Substitutions in a minibinder directed at a bacterial pentapeptide repeat protein

The starting design was a 73-residue minibinder that set two helices against loops near the C-terminal end of its target, a bacterial pentapeptide repeat-containing protein. All structures and effects on binding described here were computed by a predictive model, and none was measured in a laboratory.

Target sequence: MYGADLCGADLRGADLRDADLCGANLRGANLYGANLCGADLRDADLRDADLCGANLRGANLYGANLRGADLRGANLYGADLCGADLRGADLRDADLCGANLRGANLYGANL

Starting design: SSEEKRMKLLAQVIIMFVEQGVEDFDQFKEMIKQLTEEQKELAFKALYERAEKIEDEEIRKRAFEVIEELKAQ

In silico complex, binder last:
Amino acid sequence: MYGADLCGADLRGADLRDADLCGANLRGANLYGANLCGADLRDADLRDADLCGANLRGANLYGANLRGADLRGANLYGADLCGADLRGADLRDADLCGANLRGANLYGANL
Amino acid sequence: SSEEKRMKLLAQVIIMFVEQGVEDFDQFKEMIKQLTEEQKELAFKALYERAEKIEDEEIRKRAFEVIEELKAQ
């Protein structure tokens, strides 16, 4: 779904393992509990998306826009968040072990 | 406690930035400024504990330098 327009989409619990979502518009999408393990989300627009409880293990979020995203309880183990915009994101209970946070912007994030 | 868990996550993130070669910690200085004295105590305890476990000597040294910079707020 490269470059796909999924703004506001209902993707709760979706199986998106290894999905090609590079550059996708996922602004405001509901990804509650979705499985995004290994997904390619480089440069995706995830502003205000609901990713609560999502599995993002090993996902590539390089340069993704996660501003205001709900990432509570998300599994970000080993995810690549290099250069990601996490301003205002809610990261409470997220698992960030092994993640690449180089260049990530966490101003206003909730930890 | 809930506060201890949050301060441990903050410490984890800060140390991850150090380990990954980040040189600018201004965003964490702002986060530290917003903490209560109890939260700061928990955060710095967690930071020192994590820094001591860093195996690479140069990275461990840098981690302690960063911790002292954050404390100087």
């Amino acid at each position: 779904m490269y470059g796909a327009d999924l703004c506001g989409a209902d993707l709760r619990g979706a199986d998106l393992r290894d999905a090609d979502l590079c550059g996708a518009n996922l602004r405001g999408a509901n990804l509650y509990g979705a499985n995004l393990c290994g997904a390619d989300l480089r440069d995706a627009d995830l502003r205000d998306a609901d990713l609560c409880g999502a599995n993002l293990r090993g996902a590539n979020l390089y340069g993704a826009n996660l501003r205001g995203a709900d990432l509570r309880g998300a599994n970000l183990y080993g995810a690549d968040l290099c250069g990601a915009d996490l301003r205002g994101a809610d990261l409470r209970d997220a698992d960030l072990c092994g993640a690449n946070l180089r260049g990530a912007n966490l101003y206003g994030a909730n930890l | 406690s809930s506060e201890e868990k949050r301060m441990k996550l903050l410490a984890q993130v800060i140390i991850m930035f150090v380990e990954q070669g980040v040189e600018d910690f201004d965003q964490f200085k702002e986060m530290i400024k917003q903490l209560t004295e109890e939260q700061k105590e928990l955060a710095f305890k967690a930071l020192y504990e994590r820094a001591e476990k860093i195996e690479d000597e140069e990275i461990r040294k840098r981690a302690f330098e960063v911790i002292e910079e954050l404390k100087a707020q």

From binder helix 1, L9, M16 and F17 covered a nonpolar patch made of target L96, A99, L101, L106 and L111, joined by F28 and M31 from helix 2. Binder Q20 and Q27 hydrogen-bonded to the target backbone, K5 and R6 made polar contacts, and E30 lay against target Y107. Each round altered binder residues in the working design, the best found up to that point.

Round 1 combined F17V and Q27L. F17 had rested on target L101 and L106, while Q27 lay against L106 and Y107 and hydrogen-bonded to their backbone. The variant's predicted grip was far looser than before, and it could not be placed reliably. Valine is much smaller than phenylalanine and a leucine side chain cannot hydrogen-bond, so either change could have been responsible.

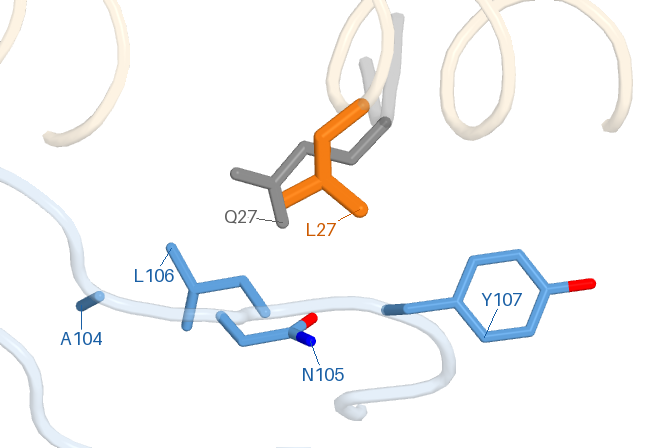
Q27L beside target A104 to Y107, with the old side chain gray, the new one orange and target residues blue. Each close-up shows one of several predicted models, with close polar atoms joined by dashes; the text counts only contacts that most of the models share.

Round 2 introduced R6Y and F17I. R6 had hydrogen-bonded to target N110 and touched L111, and F17 had covered L101 and L106. Against the working design, the variant lost heavily on predicted affinity. Its position was uncertain, but isoleucine may have been too short to span both leucines.

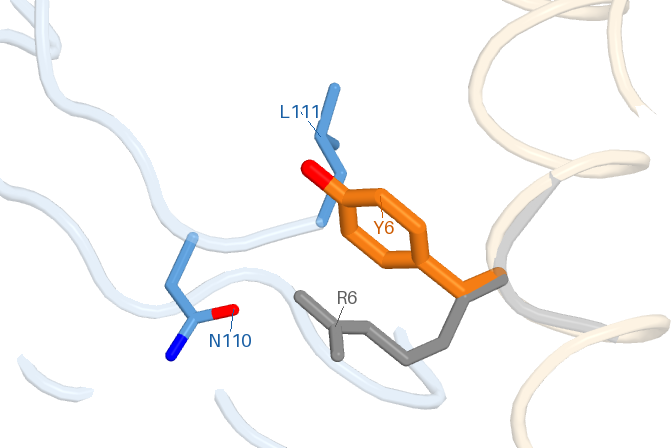
R6Y near target N110 and L111, with the variant overlaid on the earlier pose.

Round 3 made K5Q, M16L, F28Y and M31I. K5 had formed a salt bridge with target D93, M16 had contacted L96, A99 and L101, F28 had met L106, and M31 had touched L106 and L111. The prediction was a much worse binder, with no dependable pose. The lost charge, added hydroxyl and newly branched side chains could not be assessed separately.

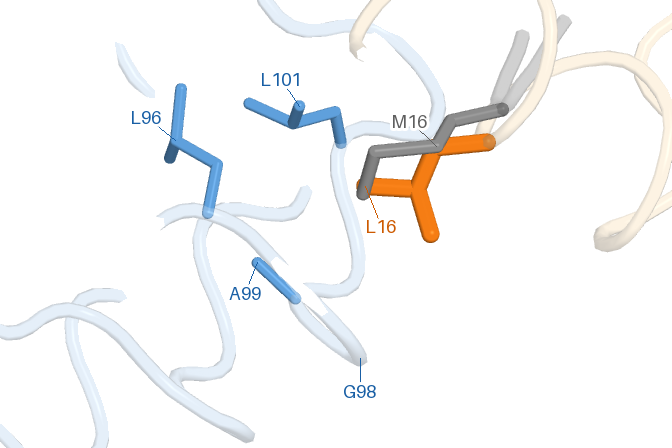
M16L among target L96, A99 and L101.

Round 4 paired Q12M with E30K. Q12 had only grazed target L96 and C97, and E30 had leaned on Y107. One would expect this variant to bind more weakly than the working design. No clear placement emerged, and the modest original contacts did not explain the decline.

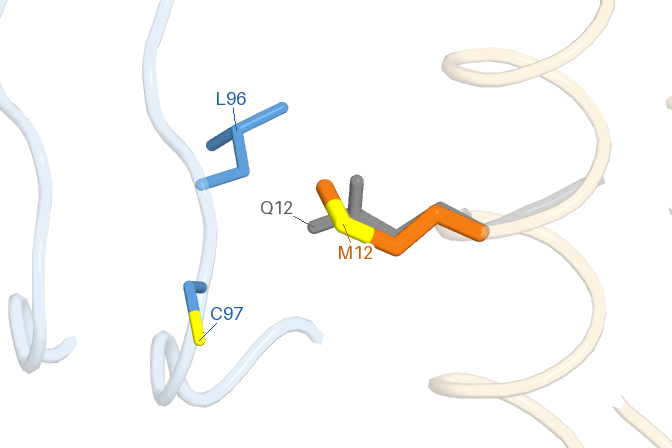
Q12M next to target L96 and C97.

Round 5 tested Q27P and E30R. Both original residues had touched target Y107, with Q27 also bonding to the backbone there and at L106. The computed effect on binding was strongly unfavorable, and the complex was poorly defined. Proline cannot donate hydrogen bonds and may also have distorted helix 2.

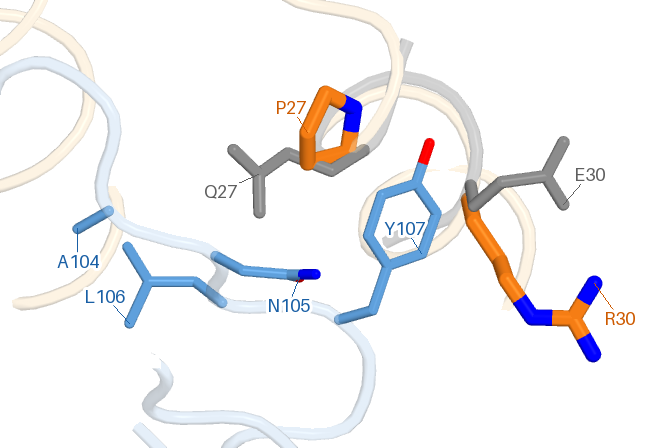
Q27P and E30R near target L106 and Y107.

Round 6 brought together L9E, L10E, D26E and Q27N. L9 had rested on target L111, L10 and D26 had brushed L111 and Y107 respectively, and Q27 had bonded to the backbone. The modelled hold on the target became far weaker, leaving the binder's location unresolved. Carboxylates beside a leucine were plausibly costly, and asparagine may have lacked glutamine's reach.

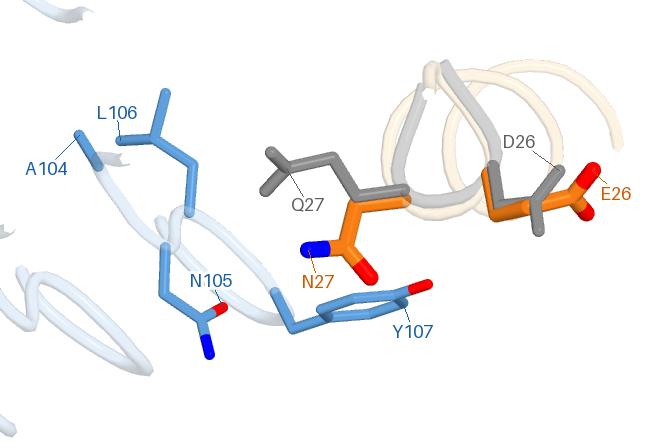
Q27N and D26E near target L106 and Y107, superimposed on the earlier pose.

Round 7 made K5R and V22I. K5 had paired with target D93, and V22, in a binder loop, had lightly touched R102. The variant fell behind the working design in predicted affinity and gave no trustworthy pose. Both substitutions were conservative, and the contacts offered no explanation.

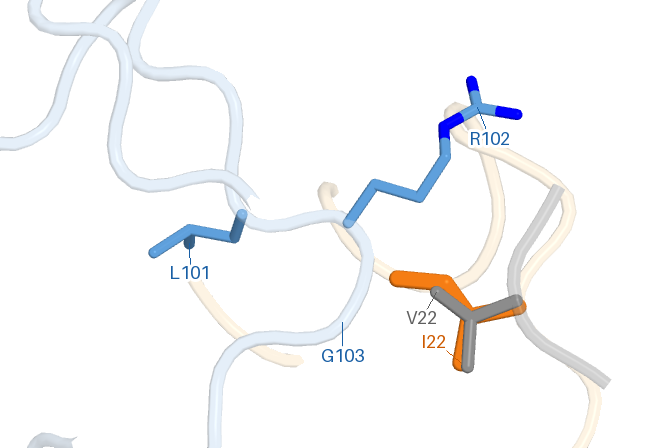
V22I beside target L101, R102 and G103.

Round 8 combined F17Y and Q20G. F17 had lain on target L101 and L106, while Q20 contacted N100 and L101 and hydrogen-bonded to the backbone of A99, L101 and R102. The result was predicted to be a much poorer binder, without a settled position. Glycine removed the bonding side chain and tends to destabilize helices, either of which could have contributed.

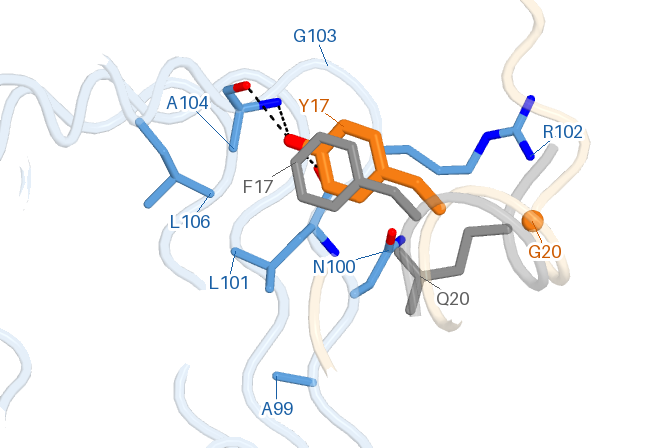
Q20G and F17Y facing target A99 to A104 and L106.

Round 9 paired F17Y with M31V. Both original residues had touched target L106, with F17 also reaching L101 and M31 reaching L111. This variant would be expected to bind far more weakly, and its arrangement on the target was unclear. A hydroxyl may have suited the leucine patch poorly, or valine may have been too short at position 31.

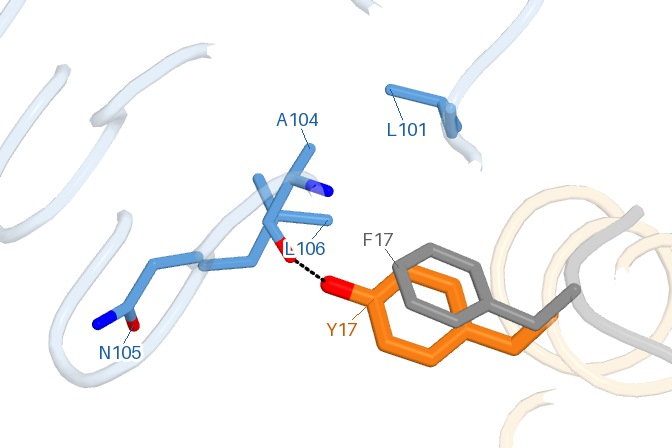
F17Y near target L101 and L106.

Round 10 introduced L9R and V13L. L9 had rested on target L111, and V13 had skimmed L96, L101, L106 and L111. The predicted effect on binding was favorable, and the variant became the working design. R9 hydrogen-bonded to the backbone of target L91 and A94, while binder L13 and L10 settled against L111. The bond from R6 to N110 was lost, as were the contacts of M16 with L96 and M31 with L111. Arginine's long reach to backbone carbonyls offered a likely explanation, although L13 could have contributed.

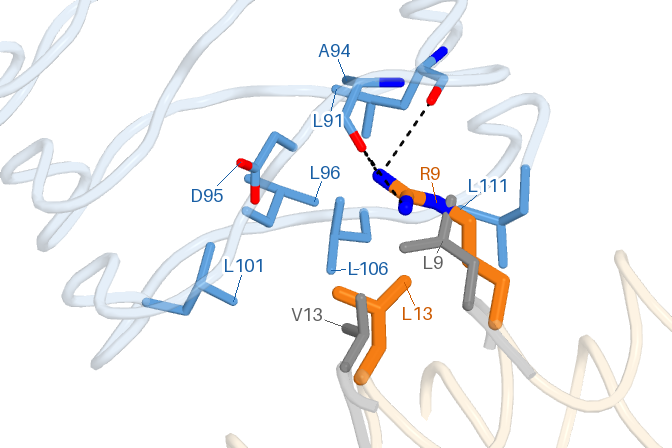
L9R and V13L near target L91, A94, L96 and L111.

Round 11 tested Q27L and M31L. Both original residues had contacted target L106, and Q27 now bonded to the backbone of A104, L106 and Y107. The predicted grip was far looser than that of the working design, and no credible pose was found. As in round 1, leucine could not replace the glutamine's hydrogen bonds, though it was again accompanied by another change.

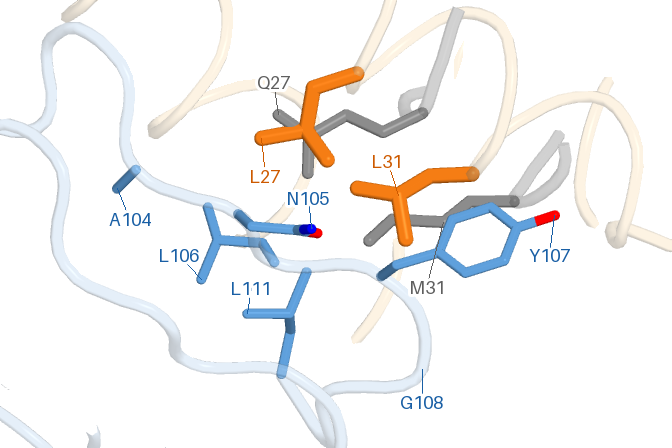
Q27L and M31L along target A104 to G108 and L111.

Round 12 made L13V, a return to the original residue, and M31R. L13 had touched target L111, and M31 had touched L106. The variant won on predicted affinity and replaced the working design. R31 hydrogen-bonded to the backbone of L106 and A109 and lay against L111, which V13 also contacted. Binder R9 and M16 gained contact with L96, while L10 drew back from L111. Arginine probably suited this site by combining a long nonpolar stem with a hydrogen-bonding tip. The reversion also showed that L13 was not needed once both arginines were present.

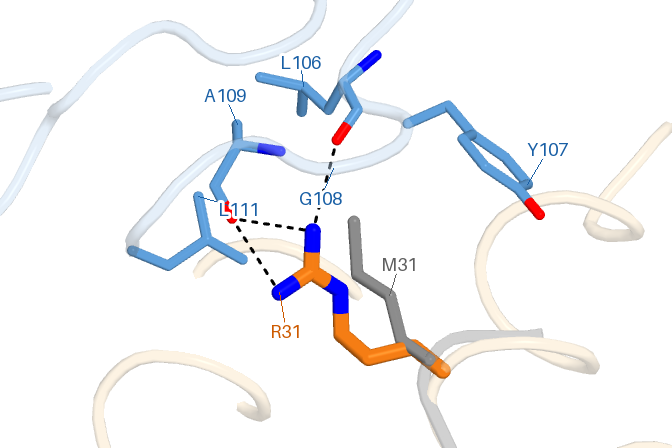
M31R beside target L106, A109 and L111.

Round 13 combined L10V, F17L, E30D and R31K. L10 had grazed target L111, F17 had covered L101 and L106, E30 had met Y107, and R31 had bonded to L106 and A109 while touching L111. The model indicated a much worse binder. V10 still grazed L111, but L17 kept only L101, D30 scarcely reached Y107, and K31 retained only the backbone bond to A109. Binder Q20 also lost its contact with N100. The smaller side chains apparently thinned the interface in several places at once.

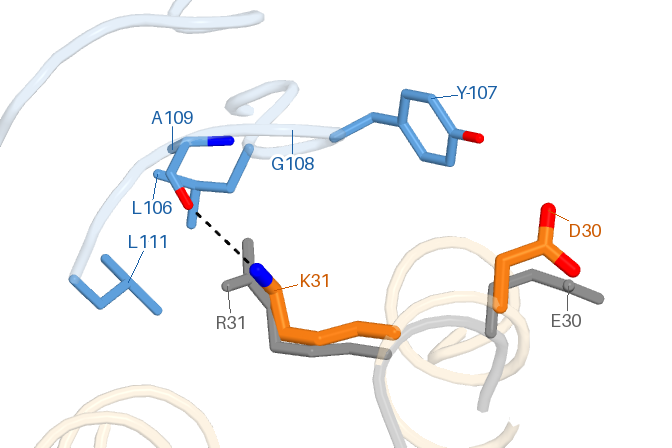
R31K and E30D near target L106, Y107, A109 and L111.

Round 14 introduced R9K, V22Y, E30A and R31N. R9 had bonded to the backbone of target L91, A94 and L111 and lain against L96 and L111. V22 had contacted R102, E30 had contacted Y107, and R31 had bridged L106 and A109. Far weaker binding would be expected of this variant, which could not be positioned with certainty. Neither lysine nor asparagine offers arginine's broad array of hydrogen-bond donors, a plausible part of the loss.

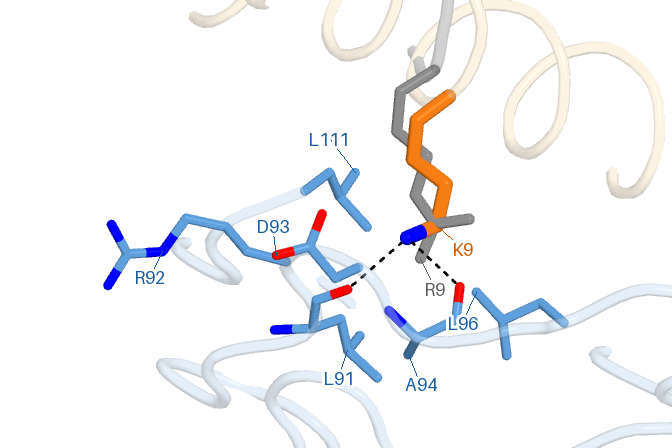
R9K near target L91, A94, L96 and L111.

Round 15 made K5R, R9K, Q27K and R31E. K5 had paired with target D93, and the other three residues had all hydrogen-bonded to the target backbone. The computed effect was strongly unfavorable, with no reliable binding arrangement. Glutamate at position 31 would have presented negative charge to carbonyl oxygens, although any of the changes might have mattered.

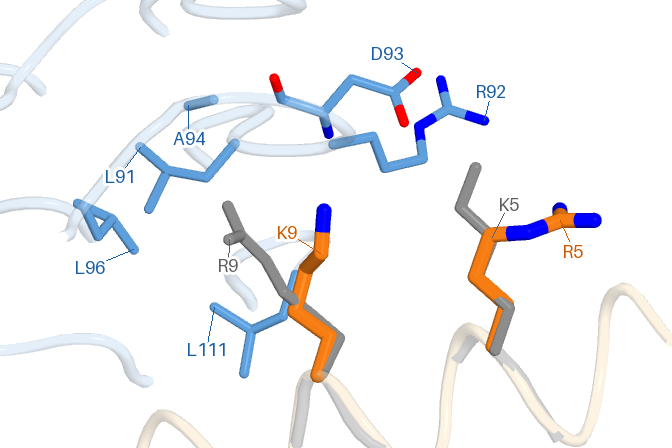
R9K and K5R near target L91, D93 and A94, laid over the earlier pose.

Round 16 tested F25L, D26E, K29Y and E30V. Only E30 had made steady contact with the target, at Y107. The predicted grip was tighter than before, and all four substitutions were carried forward. V30 rested on Y107 and E26 lightly touched it, while L25 and Y29 made no lasting contact. Valine may have offered the aromatic ring a better nonpolar surface, but the contacts changed little and did not establish the cause.

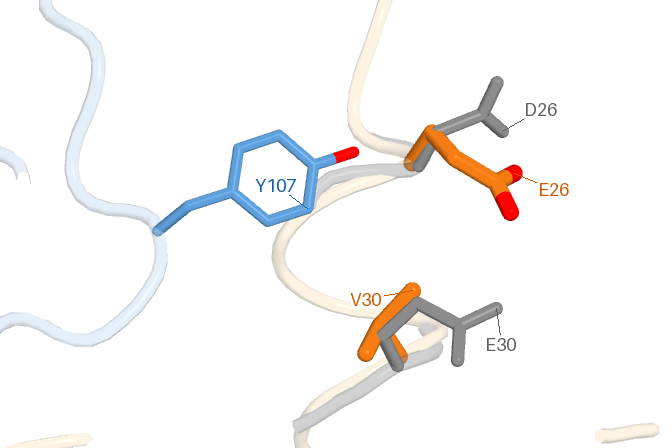
E30V and D26E beside target Y107.

Round 17 paired R9E with V13A. R9 had bonded to the backbone of target L91, A94 and L111, and both original residues had lain against L111. The variant lost heavily to the working design on predicted affinity, and its pose was indeterminate. Glutamate cannot donate hydrogen bonds to carbonyls, and alanine would probably have covered less of L111.

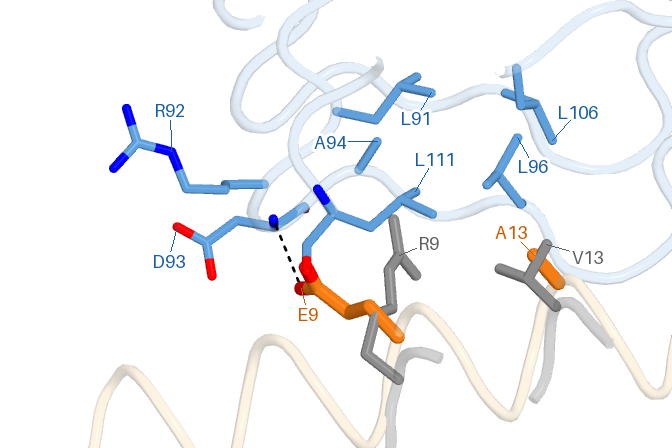
R9E and V13A near target L91, A94 and L111.

The best design overall was the one from round 16, carrying L9R, F25L, D26E, K29Y, E30V and M31R. It was predicted to bind far better than the starting design, with a confidently modelled interface.

Final design: SSEEKRMKRLAQVIIMFVEQGVEDLEQFYVRIKQLTEEQKELAFKALYERAEKIEDEEIRKRAFEVIEELKAQ

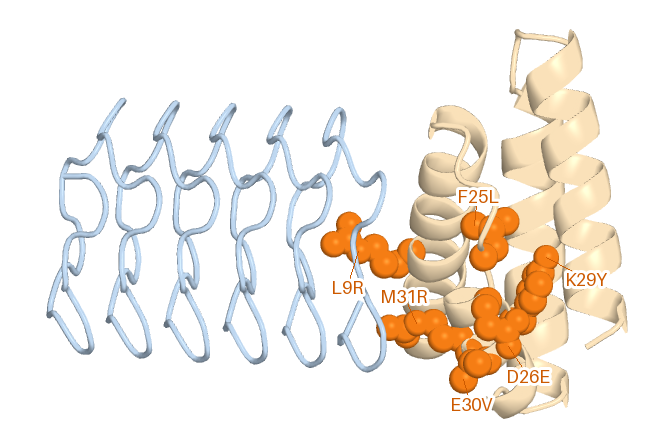
The final complex, with the target pale blue, the binder pale orange and side chains that differ from the start as orange spheres.

Taken together, the predictions favored a nonpolar center accompanied by long side chains that hydrogen-bond to the target's loop backbone. Binder V13, M16 and F17 covered target L96, L101, L106 and L111. R9 bonded to the backbone of L91, A94 and L111, Q20 to A99, L101 and R102, Q27 to A104, L106 and Y107, and R31 to L106 and A109. At the edges, K5 paired with D93, and the small nonpolar V22 and V30 met R102 and Y107.

The predictions therefore favored arginine at positions 9 and 31, glutamine at 20 and 27, and phenylalanine at 17. They argued against acidic residues or lysine in place of either arginine, against removing or shortening the glutamine side chains, and against a smaller or hydroxylated residue at 17. Because every round changed several residues together, these preferences remained inferences about individual positions.